# Side-chain replacements in a minibinder against invasion protein IalB

The starting design was a 66-residue, three-helix minibinder, modelled with its second and third helices lying across the strands of its target, invasion protein IalB from Alphaproteobacteria. Every structure and binding outcome described here was computed, and none was measured.

Target sequence: MKAISRLLISLSSLLVISGPALSSEWLTETGSDRNGRDYVNIRVMDADYNLSLSCDAREDSRVFFQLMVASLPHLFAQDGMTANLKLRFSLPGGGEYEDSISVYYFDGGPGDQAWQGTFPASYTTLNVFANALIIELLNPEGTLLFLLPTKGMSLGVDAIRRQCAIGLI

Starting design: MDEVEFTEEQEKELDKIEEELRKEYKLEGLSQSQFFFALFRNPENFSLFLYLFEYFEYKRRKKKER

Here is the predicted structure of the unmutated complex.
Amino acid sequence: MKAISRLLISLSSLLVISGPALSSEWLTETGSDRNGRDYVNIRVMDADYNLSLSCDAREDSRVFFQLMVASLPHLFAQDGMTANLKLRFSLPGGGEYEDSISVYYFDGGPGDQAWQGTFPASYTTLNVFANALIIELLNPEGTLLFLLPTKGMSLGVDAIRRQCAIGLI
Amino acid sequence: MDEVEFTEEQEKELDKIEEELRKEYKLEGLSQSQFFFALFRNPENFSLFLYLFEYFEYKRRKKKER
């Protein structure tokens, strides 16, 4: 039975789930939908969370964020709740960059529970994702939720720029 | 703020798209959350899902502004 795979990774088939596929690496998937529109999904599957970033080739320059978790410290997970999560990036040379993303909690039933939102992805934002030495996901109070891996992110950013036409200049 | 805006014509189009997808996949009566997860699982509609999600965010902003 592979229904769990569909629930954890909302893109169809390719569950590159190998155990221990809980990976410290971002995996990039590209494709086209039934209308021929190219999309990209990059994802990391951890023991404690599944995180994906997705886009398609539209001119709005936004990336879809989906965080599937059992629970988050200090965040109440009820359908319709909102939060401003923070991303903090430590860069080569000692620089630091921080941004926030507005997310909504969606409860579609067992196995269908995630914080979801979109954020604009400028050239600068994508560069920060691609080059960071450390990426931290924080709650609204600044408490560390997860240390996100950096391996594979540069490849994912390249796909986002190319396939979604985002952050090119 | 880099927020997406929608014209009245786009709103009507997106409402129709959601209605048609709900009918096509037999998702009438599902909550917004249930609908989004059902749609997101199916990559054949991935760009429509992203578009509908941005429309959802827009509607929440407009409702909050009232």

The centre of the interface was aromatic. Binder Phe36, Phe37, Phe53 and Phe56 gathered around target Phe106, while binder Phe40, Phe49 and Phe53 met target Phe64. Binder Phe46 rested against target Tyr39 and Ser54. Around this core, binder Ser47 and Glu57 hydrogen-bonded to target Asp33 and Thr118, respectively, and binder Glu24, Arg41 and Glu54 formed salt bridges with target Arg34, Asp112 and Arg58.

Each variant was built on and compared with the current lead, initially the starting design. All replacements were in the binder.

## Variant 1

Changing glutamate 24 to aspartate, phenylalanine 46 to isoleucine and serine 47 to lysine sharply lowered predicted affinity, and the starting design was kept. No reliable pose emerged. Lysine may have been too long to reproduce the serine's hydrogen bond to target Asp33, although shortening the partner of target Arg34 or removing the ring beside target Tyr39 could also have contributed.

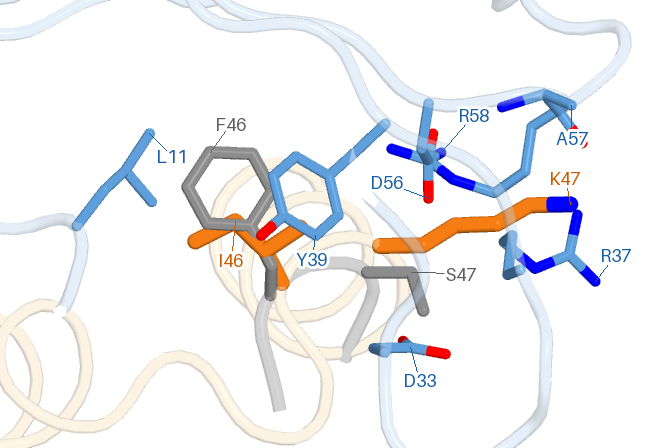
Serine 47 to lysine and phenylalanine 46 to isoleucine, overlaid on the earlier pose, with old side chains gray, new ones orange and target residues, including Asp33 and Tyr39, blue. The close-ups each come from a single predicted structure, whose polar contacts are dashed; the text counts only contacts that most of the models share.

## Variant 2

With phenylalanine 36 to tyrosine, phenylalanine 49 to arginine and arginine 60 to histidine, computed binding was essentially unchanged, and the replacements were not adopted. Binder Tyr36 still met target Phe106, and binder His60 touched target Gly80 and Tyr104. Binder Arg49 stayed against target Phe64 and added hydrogen bonds to target Ser54 and Gln66. However, the pose shifted and binder Phe40 left target Phe64, so gains and losses may have cancelled.

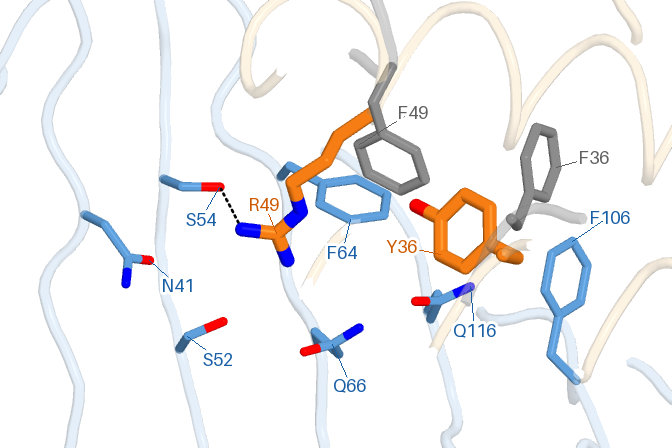
Phenylalanine 49 to arginine and phenylalanine 36 to tyrosine, with target Ser54, Phe64, Gln66 and Phe106.

## Variant 3

The combination of proline 43 to lysine, glutamate 44 to asparagine and glutamate 54 to leucine came out ahead in the prediction and became the current lead. The binder's loop kept its contact with target Tyr39 and its backbone hydrogen bond to target Arg34. Position 54 gave up the salt bridge to target Arg58, and the leucine lay against target Thr118 as well as Arg62. Nonpolar packing may suit that spot, and shedding negative charge may suit an aspartate-rich site, but no replacement was tested alone.

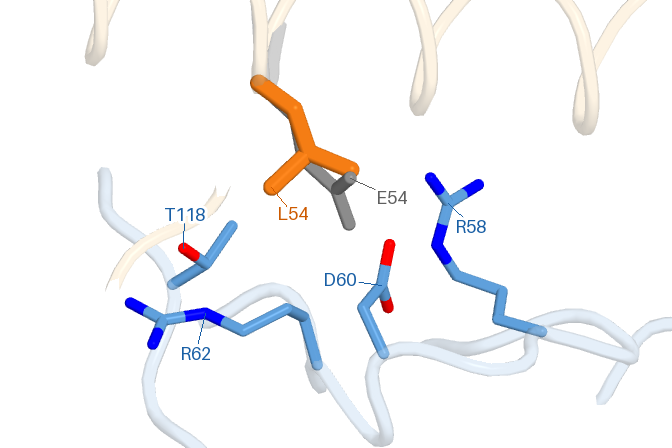
Glutamate 54 to leucine, with target Arg58, Arg62 and Thr118.

## Variant 4

Computed binding fell steeply with asparagine 44 to glutamine, phenylalanine 53 to isoleucine and glutamate 57 to lysine. The variant could not be placed with confidence. In the current lead, binder Phe53 spanned target Phe64, Phe106 and Gln116 through Thr118, a surface that isoleucine probably could not cover. Lysine would also be unable to accept hydrogen bonds from target Thr118 as glutamate could.

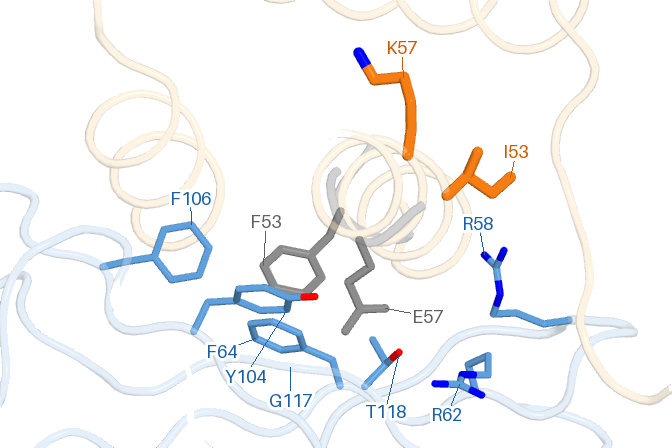
Phenylalanine 53 to isoleucine and glutamate 57 to lysine, overlaid on the earlier pose near target Phe64 and Thr118.

## Variant 5

A variant carrying phenylalanine 37 to tyrosine, leucine 48 to phenylalanine and glutamate 57 to glycine was far inferior by the score. Its position on the target was uncertain. Glycine removed the side chain that bonded to target Thr118 and may have destabilized the third helix. The tyrosine hydroxyl might also have crowded the target around Gly108 and Asp112.

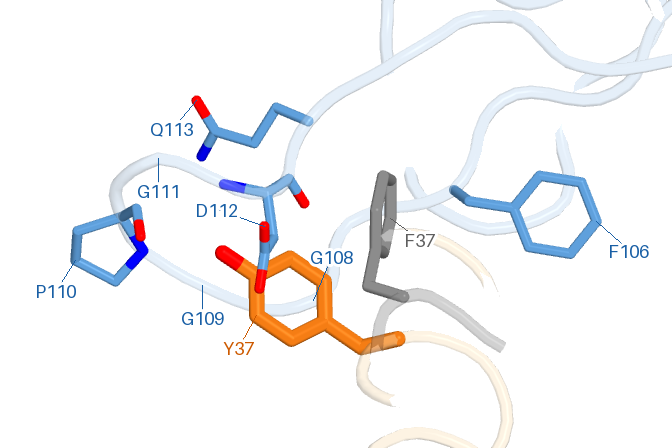
Phenylalanine 37 to tyrosine, overlaid on the earlier pose near target Phe106, Gly108 and Asp112.

## Variant 6

Predicted affinity was much lower after changing serine 33 to asparagine, phenylalanine 40 to histidine and phenylalanine 46 to isoleucine. Binder Asn33 preserved the contacts with target Asp79 and Phe106. In contrast, binder His40 lost target Gln66, and binder Ile46 touched target Asp33 and Tyr39 but no longer Ser54 through Asp56. Reduced coverage of the strands therefore seemed the likelier cause.

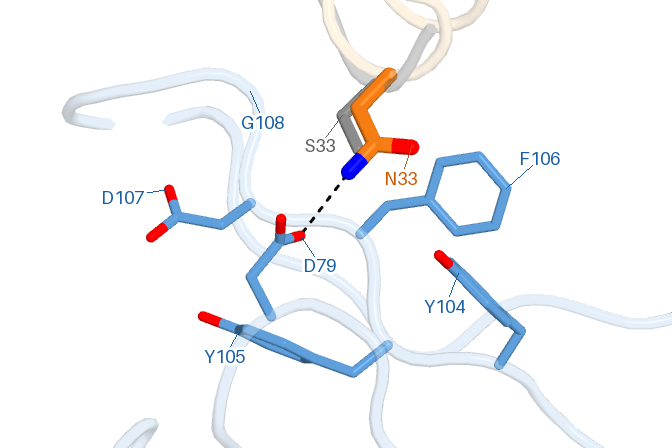
Serine 33 to asparagine, with target Asp79 and Phe106.

## Variant 7

Together, glutamate 24 to methionine, arginine 41 to phenylalanine and serine 47 to threonine came out far behind in the prediction. There was no dependable pose, but neutral side chains could not sustain the salt bridges to target Arg34 and Asp112. Threonine retained a hydroxyl, although its extra methyl group may have fitted poorly beside target Asp33 and Asn35.

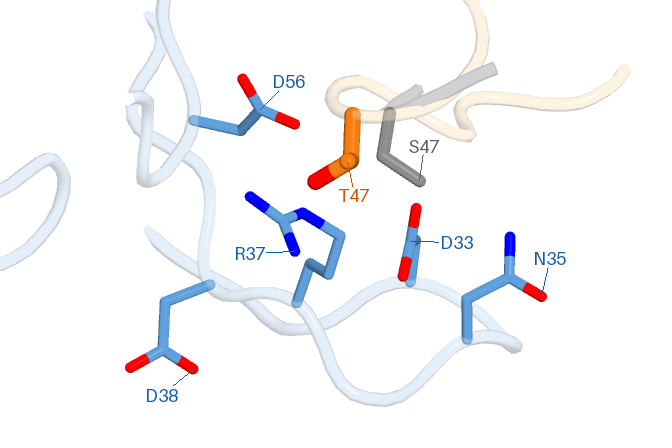
Serine 47 to threonine, overlaid on the earlier pose near target Asp33, Asn35 and Arg37.

## Variant 8

Changing glutamine 34 to leucine, phenylalanine 46 to threonine and phenylalanine 53 to threonine drove computed binding far down. The arrangement of the complex was unresolved. Small, polar threonines probably could not fill the spaces left beside target Tyr39 and between target Phe64 and Phe106, and their branching near the backbone tends to disfavor helices.

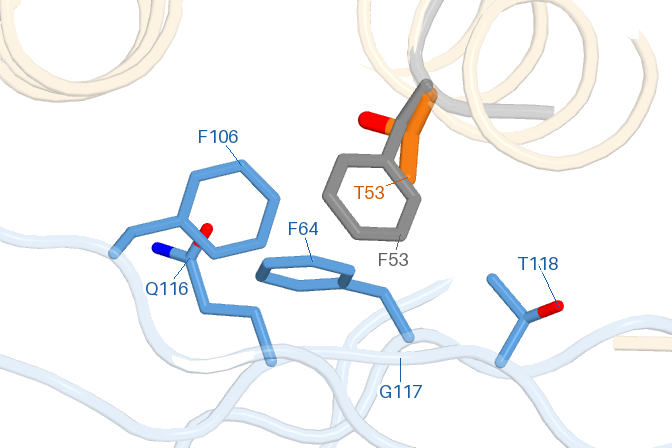
Phenylalanine 53 to threonine, overlaid on the earlier pose near target Phe64 and Phe106.

## Variant 9

The replacements phenylalanine 36 to valine, phenylalanine 56 to arginine and glutamate 57 to glutamine gave much lower predicted affinity. No trustworthy pose was found. Both rings had lain against target Phe106, and binder Phe56 also against target Tyr104, so lost aromatic packing was plausible. Glutamine may also have been a weaker hydrogen-bond acceptor for target Thr118.

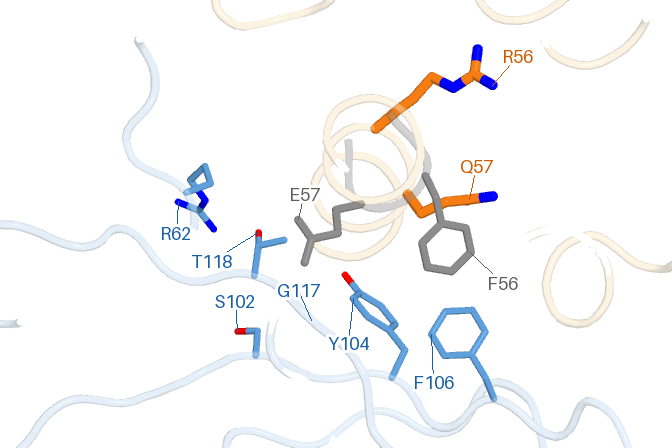
Glutamate 57 to glutamine and phenylalanine 56 to arginine, overlaid on the earlier pose near target Tyr104 and Thr118.

## Variant 10

With phenylalanine 40 to valine, glutamate 57 to tryptophan and lysine 64 to arginine, the design was greatly inferior by the score. Its placement was unreliable. Binder Lys64 had only grazed target Thr82, so the more likely costs were reduced packing against target Phe64 and Gln66 and a bulky ring replacing the polar partner of target Thr118.

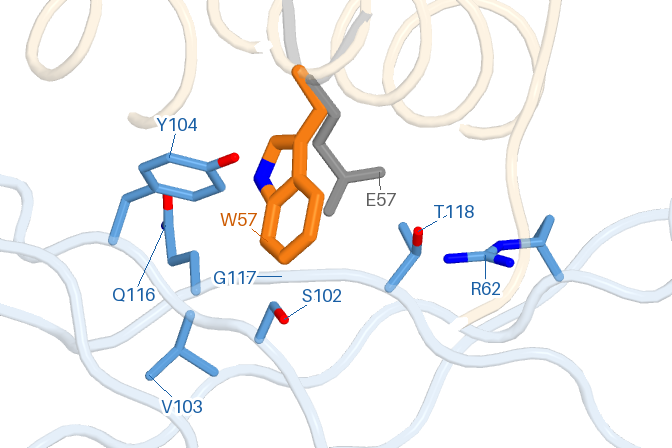
Glutamate 57 to tryptophan, overlaid on the earlier pose near target Tyr104 and Thr118.

## Variant 11

Computed binding dropped heavily on changing phenylalanine 37 to proline, tyrosine 51 to isoleucine and leucine 54 to methionine. No convincing complex resulted. Proline lacks a backbone amide hydrogen and may have distorted the second helix where it faced target Phe106. The other replacements, near target Arg58 and Arg62, could not be assessed separately.

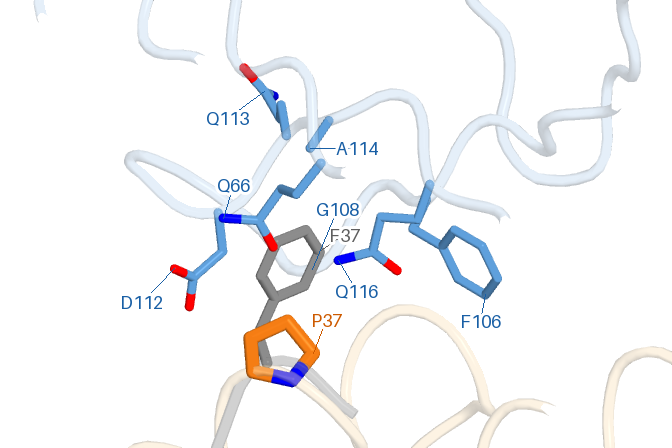
Phenylalanine 37 to proline, overlaid on the earlier pose near target Phe106 and Asp112.

## Variant 12

Combining phenylalanine 37 to leucine, asparagine 44 to glutamate and serine 47 to glycine put the variant far behind in the prediction. Binder Leu37 covered less surface but still reached target Phe106 and Asp112, and binder Glu44 kept the backbone bond to target Arg34. Binder Gly47 held target Asp33 only through its backbone. Losing the serine's hydrogen bonds to target Asp33 and Asn35 may have been costly.

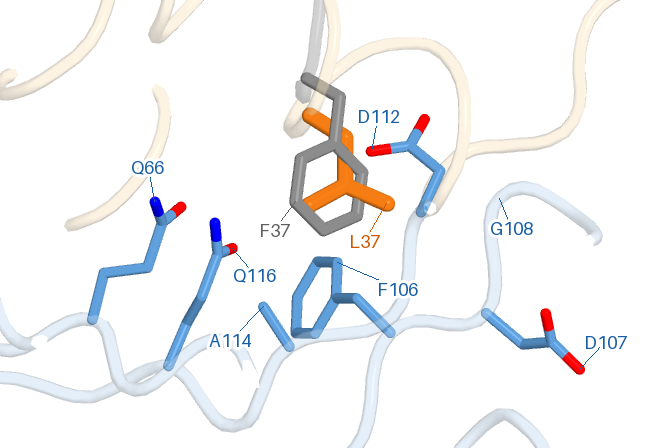
Phenylalanine 37 to leucine, with target Phe106, Gly108 and Asp112.

## Variant 13

Predicted affinity stayed about level with phenylalanine 40 to tyrosine, lysine 43 to arginine and arginine 66 to lysine, so variant 3 remained the current lead. Binder Tyr40 kept its packing and hydrogen-bonded to target Asn41 and Ser52, while binder Arg43 formed a salt bridge with target Glu29. Position 66 made no lasting contact. Contacts lost by binder Phe46 and Ser47 may have offset the additions.

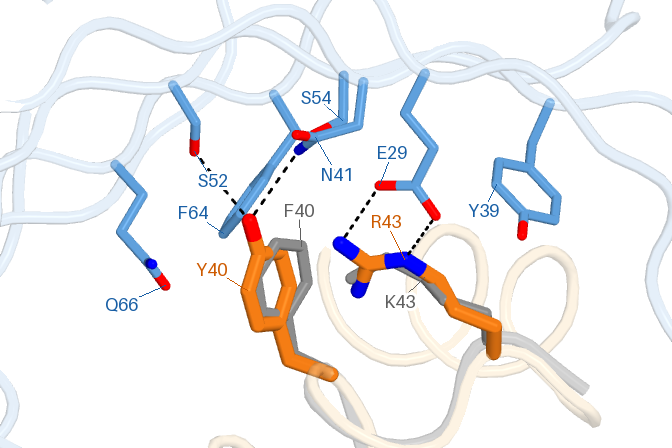
Phenylalanine 40 to tyrosine and lysine 43 to arginine, with target Glu29, Asn41 and Ser52.

## Variant 14

The set of phenylalanine 36 to leucine, serine 47 to arginine and phenylalanine 53 to glutamine proved far inferior by the score. The binder had no well-defined pose. Arginine was probably too large for the serine's place beside target Asp33 and Arg37, and glutamine offered a polar amide where a ring had met target Phe64 and Phe106.

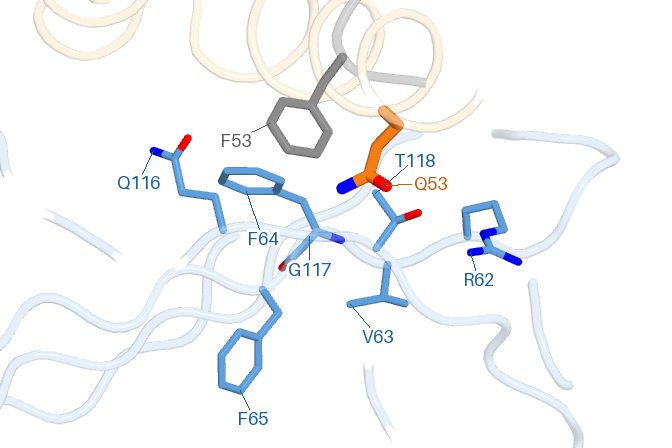
Phenylalanine 53 to glutamine, overlaid on the earlier pose near target Phe64 and Gln116.

## Variant 15

After changing phenylalanine 40 to methionine, phenylalanine 56 to isoleucine and glutamate 57 to aspartate, computed binding went down sharply. Binder Met40 scarcely reached target Gln66, and binder Ile56 kept target Phe106 but lost Tyr104. Binder Asp57 bonded to target Tyr104 instead of Thr118, suggesting that glutamate's length mattered for that contact. The salt bridge to target Arg34 also disappeared.

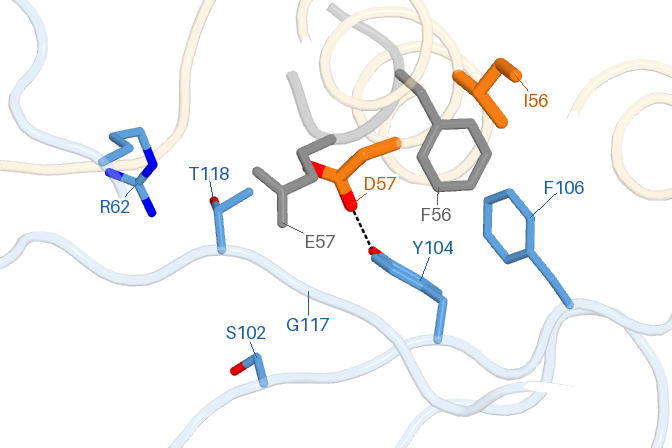
Glutamate 57 to aspartate and phenylalanine 56 to isoleucine, with target Tyr104, Phe106 and Thr118.

## Variant 16

Lysine 43 to glutamate, phenylalanine 46 to tryptophan and glutamate 57 to methionine together left predicted affinity far lower. The modelled pose was doubtful. Tryptophan may have overfilled the space by target Tyr39 and Ser54, and methionine was a poor hydrogen-bonding partner for target Thr118. Binder Glu43 might also have been repelled by target Glu29.

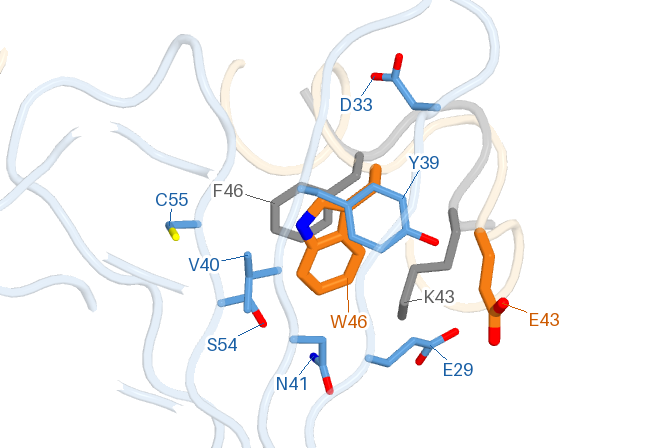
Phenylalanine 46 to tryptophan and lysine 43 to glutamate, with target Glu29, Tyr39 and Ser54.

## Variant 17

The variant with valine 4 to tyrosine, serine 33 to tyrosine and phenylalanine 37 to aspartate finished far behind in the prediction. Binder Tyr4 lost contact with target Asp60 and Arg62, and binder Tyr33 exchanged a hydrogen bond to target Asp79 for one to the backbone of target Asp112. Binder Asp37 brought its negative charge close to that same Asp112, probably causing repulsion, and binder Phe36 parted from target Phe106.

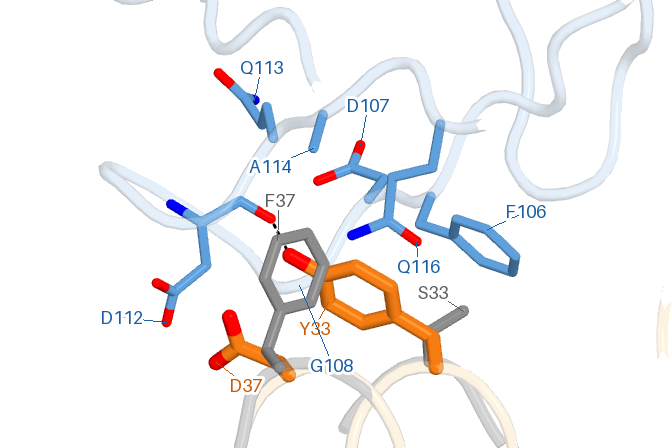
Serine 33 to tyrosine and phenylalanine 37 to aspartate, with target Phe106 and Asp112.

## Variant 18

With aspartate 2 to serine, phenylalanine 37 to leucine and leucine 48 to aspartate, computed binding went up, and this variant became the current lead. Binder positions 2 and 48 had previously only brushed the target. Now binder Ser2 made a backbone hydrogen bond to target Arg62 and touched target Pro120, while binder Asp48 hydrogen-bonded to target Asn35. Binder Leu37 kept target Phe106 and Asp112, and binder Phe40 gained target Ser52 and Ser54.

These additions may explain the improvement, although none was isolated. Because Leu37 also appeared in variant 12, the earlier loss more plausibly involved the replacements accompanying it.

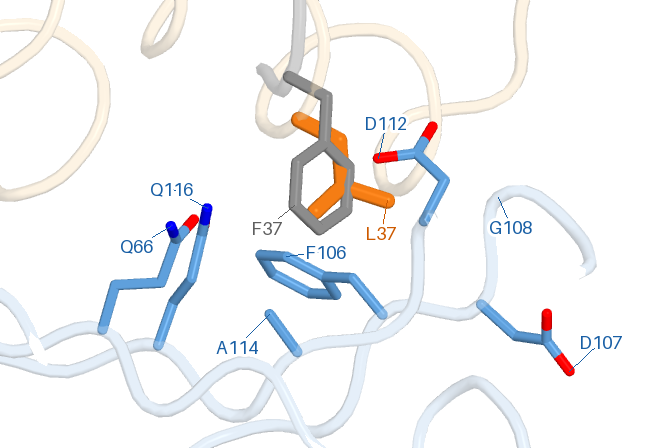
Phenylalanine 37 to leucine, with target Phe106, Asp112 and Ala114.

## Variant 19

Changing glutamate 24 to histidine, phenylalanine 36 to valine and phenylalanine 49 to glutamine made predicted affinity much lower. No pose could be assigned reliably. The replacements removed the acidic partner of target Arg34 and rings facing target Phe106 and Phe64. Since position 49 had accommodated arginine in variant 2, losing that ring alone was an unconvincing explanation.

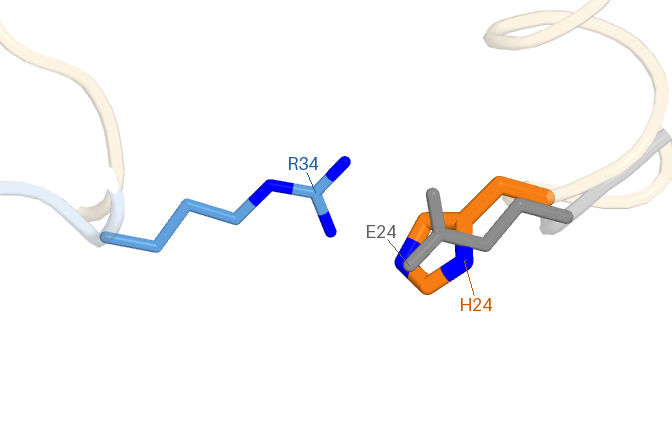
Glutamate 24 to histidine, overlaid on the earlier pose near target Arg34.

## Final design and target preferences

Variant 18 was the best design overall and exceeded the start in predicted affinity. It combined Lys43, Asn44 and Leu54 from variant 3 with Ser2, Leu37 and Asp48.

Final design: MSEVEFTEEQEKELDKIEEELRKEYKLEGLSQSQFFLALFRNKNNFSDFLYLFLYFEYKRRKKKER

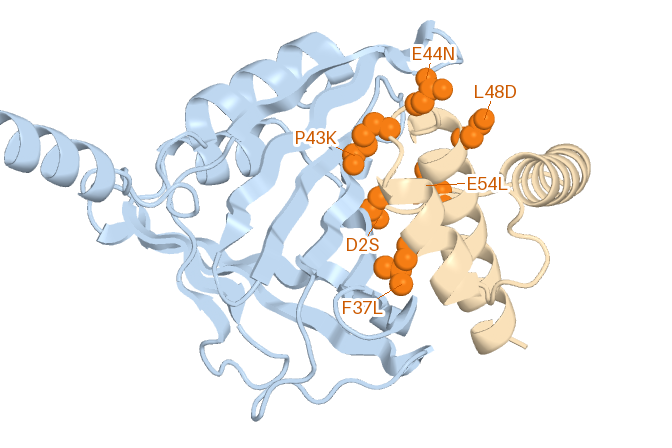
The final complex, with the target pale blue, the binder pale orange and side chains that differ from the start as orange spheres.

The predictions favored an aromatic core: binder Phe53 between target Phe64 and Phe106, binder Phe46 against target Tyr39 and Ser54, and rings at binder positions 36, 40 and 56. Tyrosine was tolerated at 36 and 40, while position 37 accommodated phenylalanine or leucine and position 54 suited leucine.

Around that core, they favored polar side chains of the appropriate length: a small serine at 47 for target Asp33 and Asn35, and glutamate at 57 for target Thr118. The best design also paired binder Glu24, Arg41 and Asp48 with target Arg34, Asp112 and Asn35. Extra hydrogen bonds did not always raise computed binding.

Because replacements came in groups, these preferences remain inferences. Still, every variant altering binder Phe46, Ser47, Phe53 or Glu57 fell far behind. The predictions favored preserving those residues and avoiding small side chains at the aromatic positions, proline within the second helix and negative charge beside target Asp112.